The target is a DUF1499 domain-containing protein from the PVC group: MCAQTFNSSRGVGLHDGRLTPCPSSPNCVCSQDADAAHAIAPLAFRGTAADAMRVLKQVLAGQPRVRVISETPNYLHAEFRTPLCRFVDDVEFLVMESEHVIHVRSASRVGYSDLGTNRRRVEALRREFAAVNR

The starting design is a 93-residue minibinder: DENRKKFIEVMKKLKEKIEKKFGAEASYKLKENDGFFMVTFKLPPELINFLDDIVEIIEKHVNIEEMMIFVEGDTIRIMFAVRKDEKFPKHFQ

The predicted pose of the binder on its target:
Amino acid sequence: MCAQTFNSSRGVGLHDGRLTPCPSSPNCVCSQDADAAHAIAPLAFRGTAADAMRVLKQVLAGQPRVRVISETPNYLHAEFRTPLCRFVDDVEFLVMESEHVIHVRSASRVGYSDLGTNRRRVEALRREFAAVNR
Amino acid sequence: DENRKKFIEVMKKLKEKIEKKFGAEASYKLKENDGFFMVTFKLPPELINFLDDIVEIIEKHVNIEEMMIFVEGDTIRIMFAVRKDEKFPKHFQ
Repeated sequence: MCAQTFNSSRGVGLHDGRLTPCPSSPNCVCSQDADAAHAIAPLAFRGTAADAMRVLKQVLAGQPRVRVISETPNYLHAEFRTPLCRFVDDVEFLVMESEHVIHVRSASRVGYSDLGTNRRRVEALRREFAAVNR
Repeated sequence: DENRKKFIEVMKKLKEKIEKKFGAEASYKLKENDGFFMVTFKLPPELINFLDDIVEIIEKHVNIEEMMIFVEGDTIRIMFAVRKDEKFPKHFQ
């Protein structure tokens, strides 16, 4: 069942040009959140937003069980699926060219705690993105 | 097969450790697929404030591949998976 109605009620998408703040559960990280439990570093880039999006898509294409759901010139939403428990994590990217970062939100659709899976995923994606950077 | 028997022994020890430490009943179900043991522990809701401690105990017994915790009504469910082909848990012996 969609847990977005409770602590993730704002769900996937942009609200006033920003990613949705994480709910109180620890199975969410977001680079636009300030509290230590949910905060995480964004993906830094140089160059244009278009170049940043191209590299991001390259990194995502190398990941298992990822599906890009929607995309605009500065926003991308992907689903990551687990092979055994059939959990879906929503990972969103918002390119802010003026800041030269891609803000990121990674959140489980259901449950309370993911044992740090969303945080580790974002950290790994940031490292891969940096490695592919020109 | 032998790995399955060993895993069941680890799960029995894990259940006992959780029950003893928190003075509460725990039960679990074990399922398998093509590469994983899949476990669901059911715990009473009183243990909500001890979830970090419980996860630590689990991590001392097995290498968790993935996990999700659900808090629903009168139960806590901890669902986790362990690879069948990895070296066995940290404290198996």

The site is built mostly from two target loops, one running from Thr82 to Phe87 and the other from Val110 to Leu115. The binder's third strand lies across both, pairing its backbone with the target's Tyr112 and Ser113. Neighboring strands cover the target's Leu84 and Phe87, while the binder's second helix meets the target's Tyr112 and Leu115. Nothing here has been measured; the structures and all effects on binding are a model's predictions.

The first mutant changes methionine 67 to phenylalanine, methionine 68 to isoleucine and alanine 81 to glycine, and it ranks lower than the start. In the starting third strand, Met67 rests on the target's Leu115, and Met68 on its Phe87, Gly111 and Asp114. Ala81, in the fourth strand, touches the target's Leu84. The mutant cannot be placed reliably, and no single mutation can be blamed.

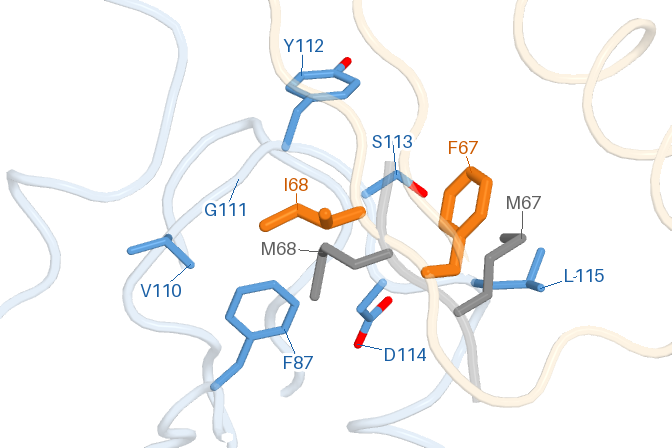
Methionine 67 to phenylalanine and methionine 68 to isoleucine, with old side chains gray, new ones orange, and the target's Phe87 and Val110 through Leu115 blue. Only one of the repeated predictions is pictured each time, with dashes for its possible hydrogen bonds; the text follows the consensus of the predictions, so the two can differ.

Alanine 81 to lysine, on its own, also underperforms the start in silico. A methyl group against the target's Leu84 becomes a long, charged side chain, and no dependable pose emerges. Probably this nonpolar spot cannot accommodate the size or the charge.

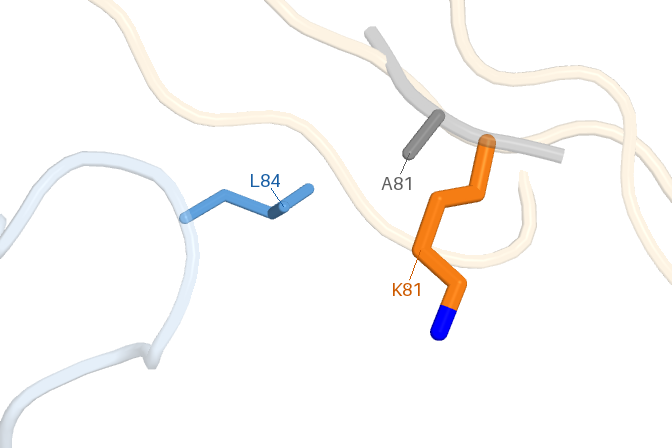
Alanine 81 to lysine, beside the target's Leu84.

Changing glutamate 66 to alanine, methionine 68 to glutamine and phenylalanine 70 to tyrosine is computed to be unfavorable. In the start, Glu66 hydrogen-bonds to the target's Thr82, and Phe70 lies against its Phe87, Val110 and Gly111. The new arrangement is uncertain, but alanine cannot make that bond, and the other mutations add polar groups to a largely hydrophobic face.

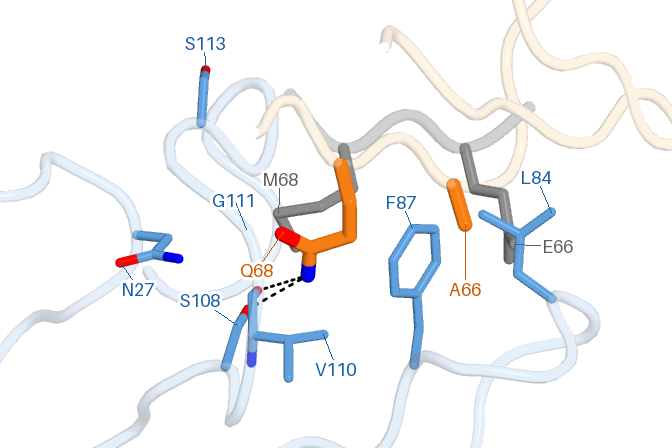
Glutamate 66 to alanine and methionine 68 to glutamine, with target residues including Leu84, Phe87 and Gly111.

A mutant combining asparagine 33 to valine, glutamate 66 to aspartate and methionine 68 to leucine is predicted to bind worse than the start. Asn33, in the first strand, only grazes the target's Leu84. The other mutations keep their chemistry but shorten their reach, which may matter, though there is no trustworthy pose to show it.

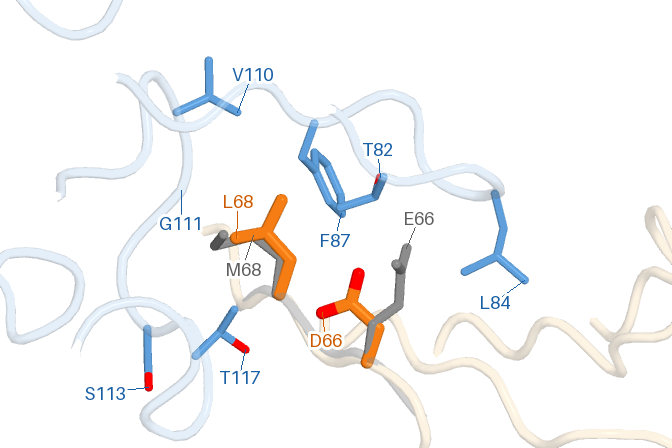
Glutamate 66 to aspartate and methionine 68 to leucine, laid onto the earlier design's pose near the target's Thr82, Leu84 and Phe87.

Valine 55 to tyrosine ranks higher than the start and becomes the best design so far. From the second helix, both side chains touch the target's Leu115. The partner is unchanged, so the gain may come from the ring covering that leucine more fully.

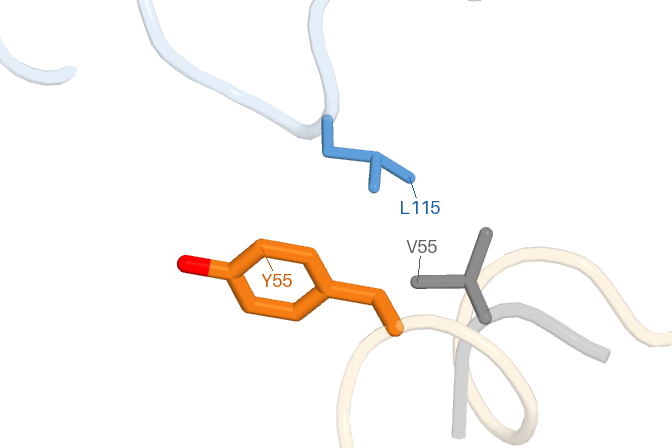
Valine 55 to tyrosine, beside the target's Leu115.

With Tyr55 carried forward, lysine 31 to glutamate ranks about the same and is not kept. Neither side chain at this first-strand position holds a lasting contact with the target, which probably explains why reversing the charge matters so little.

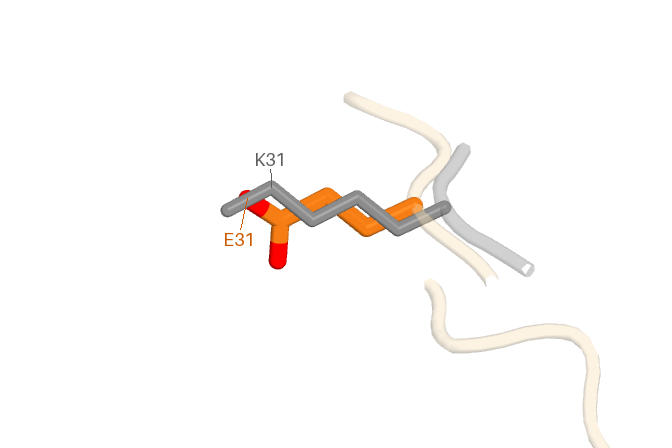
Lysine 31 to glutamate, with no target residue near enough to draw.

Isoleucine 69 to alanine is expected to give a far stronger binder, and it joins Tyr55 in the best design so far. This third-strand residue keeps its backbone hydrogen bonds to the target's Tyr112 and Ser113 and still touches Leu115, but no longer presses against Ser113. Elsewhere, the binder's Leu51 reaches the target's Leu115, Tyr55 reaches its Arg120, and the binder's Met79 trades the target's Phe87 for Arg86. A smaller side chain plausibly lets the strand and helix settle closer to the target.

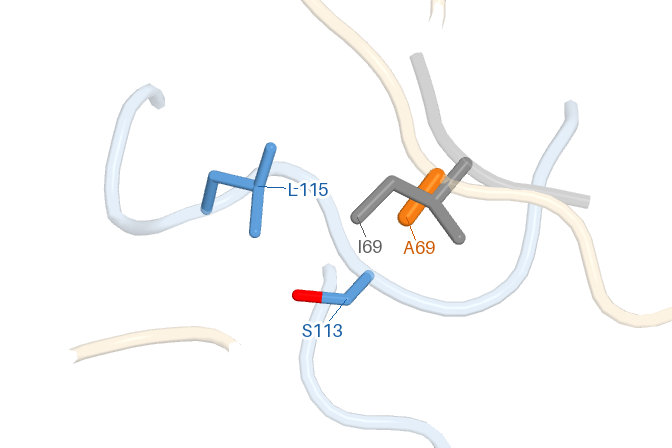
Isoleucine 69 to alanine, with the target's Ser113 and Leu115.

Methionine 38 to alanine, lysine 42 to phenylalanine and proline 89 to leucine together leave predicted binding essentially unchanged, and are dropped. In the second strand, Ala38 gives up the target's Leu84 and just brushes Arg86, while the binder's Ala69 picks up packing against the target's Ser113. Binder positions 42 and 89 make no persistent contact before or after. Met38 looks dispensable, unless the other changes mask its loss.

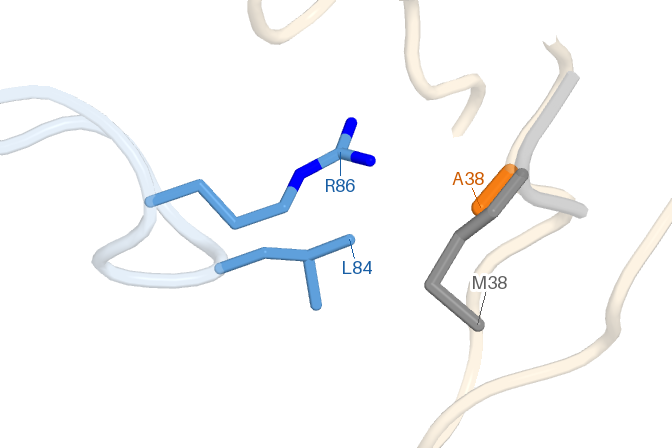
Methionine 38 to alanine, with the target's Leu84 and Arg86.

Phenylalanine 36 to valine ranks far lower than the best design so far. The ring, also on the second strand, spans the target's Pro83 and Leu84, whereas valine reaches only Leu84. The binder's Met79 also loses the target's Arg86. This part of the loop seems to need a broad nonpolar surface against it.

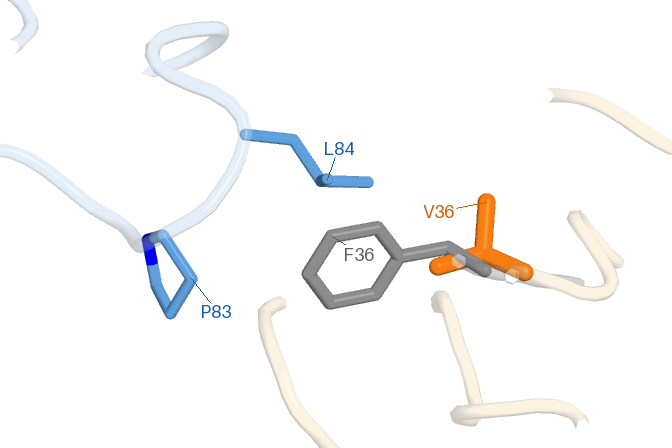
Phenylalanine 36 to valine, with the target's Pro83 and Leu84.

Alanine 69 to glutamine is computed to be strongly unfavorable. Alanine sits against the target's Leu115 right where the backbones pair, and with glutamine no convincing complex forms. Crowding is a likely cause, consistent with alanine's advantage over isoleucine.

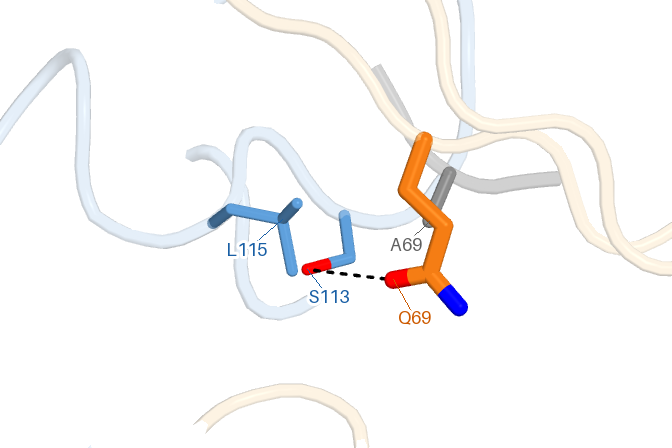
Alanine 69 to glutamine, with the target's Ser113 and Leu115.

Isoleucine 78 to phenylalanine performs about equally in silico and is set aside. From the fourth strand, the ring turns a glancing contact with the target's Leu115 into proper packing. However, the binder's Leu51 and Ala69 lose that same leucine, and Phe36 loses the target's Pro83, so gains and losses may cancel.

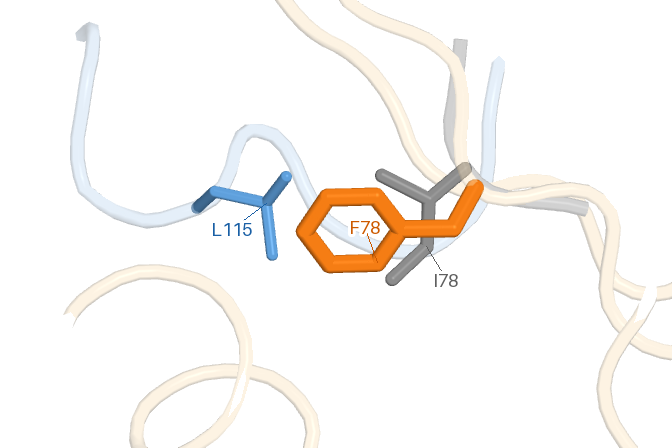
Isoleucine 78 to phenylalanine, beside the target's Leu115.

Glutamate 65 to aspartate is computed to be roughly neutral and is not retained. Either acid at this third-strand position only skims the target's Pro83. The binder's Ala69 gains packing against the target's Ser113, with no evident benefit.

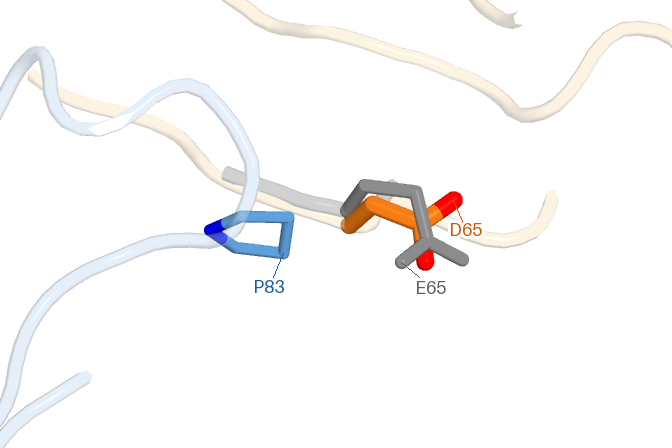
Glutamate 65 to aspartate, beside the target's Pro83.

The mutant with phenylalanine 36 to glutamate, glutamate 66 to asparagine and methionine 68 to phenylalanine is predicted to bind far worse. In the best design so far, Glu66 hydrogen-bonds to the target's Thr82 and the backbone of Leu84, and forms a salt bridge with Arg86. Neutral asparagine cannot supply that bridge, position 36 swaps a ring for a charge, and position 68 becomes bulkier and stiffer. With the pose unresolved, any of these could contribute.

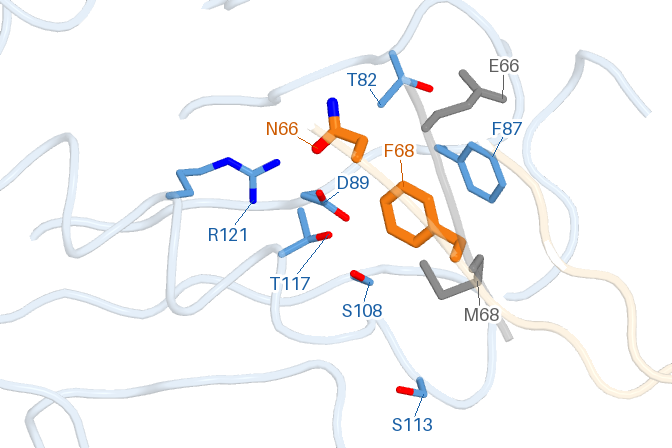
Glutamate 66 to asparagine and methionine 68 to phenylalanine, with target residues including Thr82, Phe87 and Ser113.

Methionine 38 to arginine, alanine 69 to leucine and phenylalanine 70 to valine together underperform by a wide margin in silico. The mutations put a charge where methionine met the target's Leu84, restore bulk at the backbone pairing, and remove the ring beside the target's Phe87. No reliable placement is found, and their effects cannot be separated.

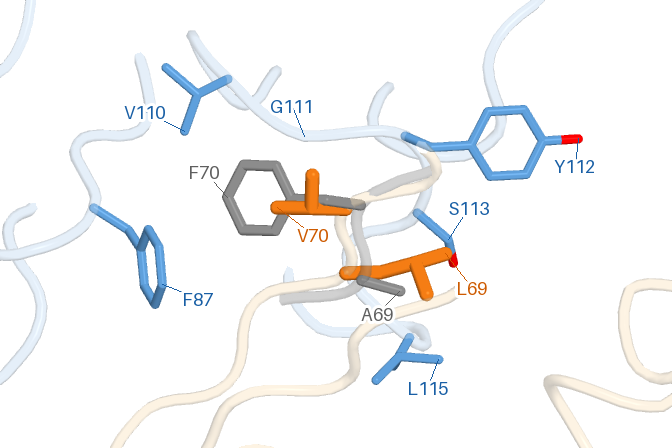
Alanine 69 to leucine and phenylalanine 70 to valine, laid onto the earlier design's pose near the target's Phe87, Val110, Ser113 and Leu115.

Lysine 13 to isoleucine, valine 39 to alanine and methionine 67 to valine together outperform the best design so far in silico, and all are carried forward. Position 13 in the first helix and position 39 in the second strand have no stable target contact in either form. Val67 touches the target's Leu115, as methionine did. The binder's Tyr55 gains a hydrogen bond to the target's Arg120, while Leu51 leaves the target's Leu115. That bond may help, but the gain cannot be assigned to one mutation.

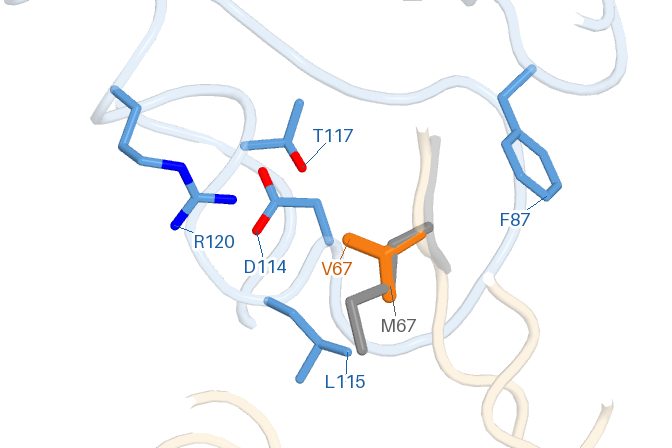
Methionine 67 to valine, with target residues including Asp114, Leu115 and Arg120.

Changing leucine 51 to asparagine, glutamate 66 to glutamine and methionine 68 to isoleucine is expected to make a far weaker binder. Asn51 leaves the target's Tyr112 to hydrogen-bond with Ser113 and touch Leu115. Gln66 stays against the target's Thr82 and Leu84 but loses the hydrogen bonds and salt bridge, and Ile68 trades the target's Asp114 for Val110. The binder's Phe36 also slips off the target's Leu84. New contacts, including a salt bridge from the binder's Glu65 to the target's Arg65, apparently do not compensate.

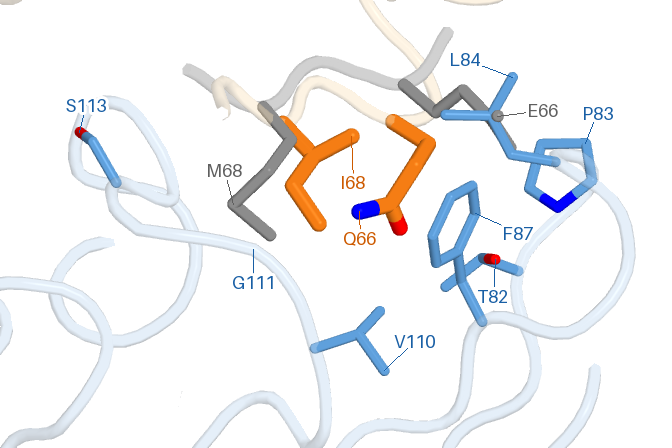
Glutamate 66 to glutamine and methionine 68 to isoleucine, with target residues including Thr82, Leu84, Phe87 and Val110.

Phenylalanine 70 to valine, by itself, ranks far lower. The ring fits against the target's Phe87, Val110 and Gly111, while valine scarcely reaches Gly111 and Tyr112. The binder's Glu66 also loses the target's Arg86 and Phe87, and Met68 loses its Asp114 contact, suggesting that the ring helps seat the whole strand.

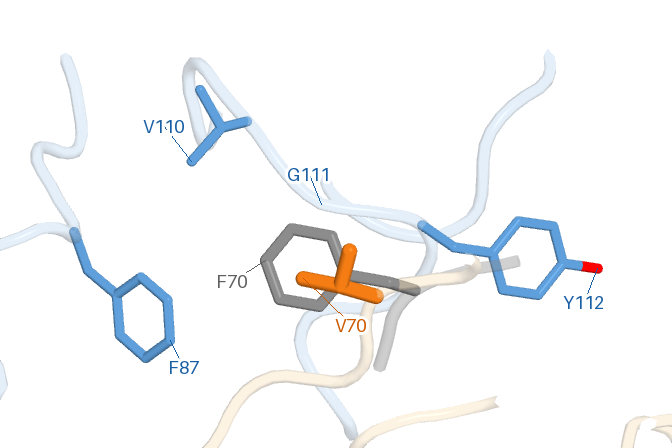
Phenylalanine 70 to valine, with the target's Phe87, Val110, Gly111 and Tyr112.

The best design overall carries lysine 13 to isoleucine, valine 39 to alanine, valine 55 to tyrosine, methionine 67 to valine and isoleucine 69 to alanine. It ranks far higher than the start, and its interface is predicted with confidence.

Its sequence is: DENRKKFIEVMKILKEKIEKKFGAEASYKLKENDGFFMATFKLPPELINFLDDIYEIIEKHVNIEEVMAFVEGDTIRIMFAVRKDEKFPKHFQ

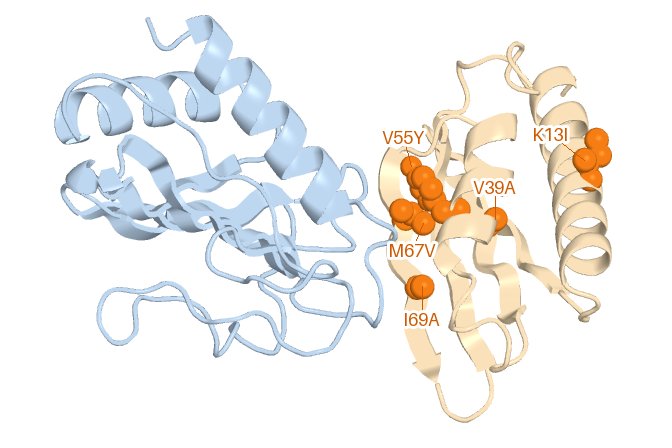
The final complex, with the target pale blue, the binder pale orange and side chains that differ from the start as orange spheres.

For this target, the predictions favor a strand that pairs with the backbone of the target's Tyr112 and Ser113, with a small side chain, alanine, at binder position 69. They favor phenylalanine at 36 over the target's Pro83 and Leu84, phenylalanine at 70 against its Phe87, Val110 and Gly111, and tyrosine at 55 reaching its Leu115 and Arg120. The binder's Glu66, which bonds to the target's Thr82 and Arg86, and its nonpolar Val67 and Met68 also look worth keeping, although these positions change only alongside others. The predictions argue against shrinking either phenylalanine to valine, adding bulk at 69 or putting lysine at 81, and they show little to gain from the mutations tried at 31, 65 and 78.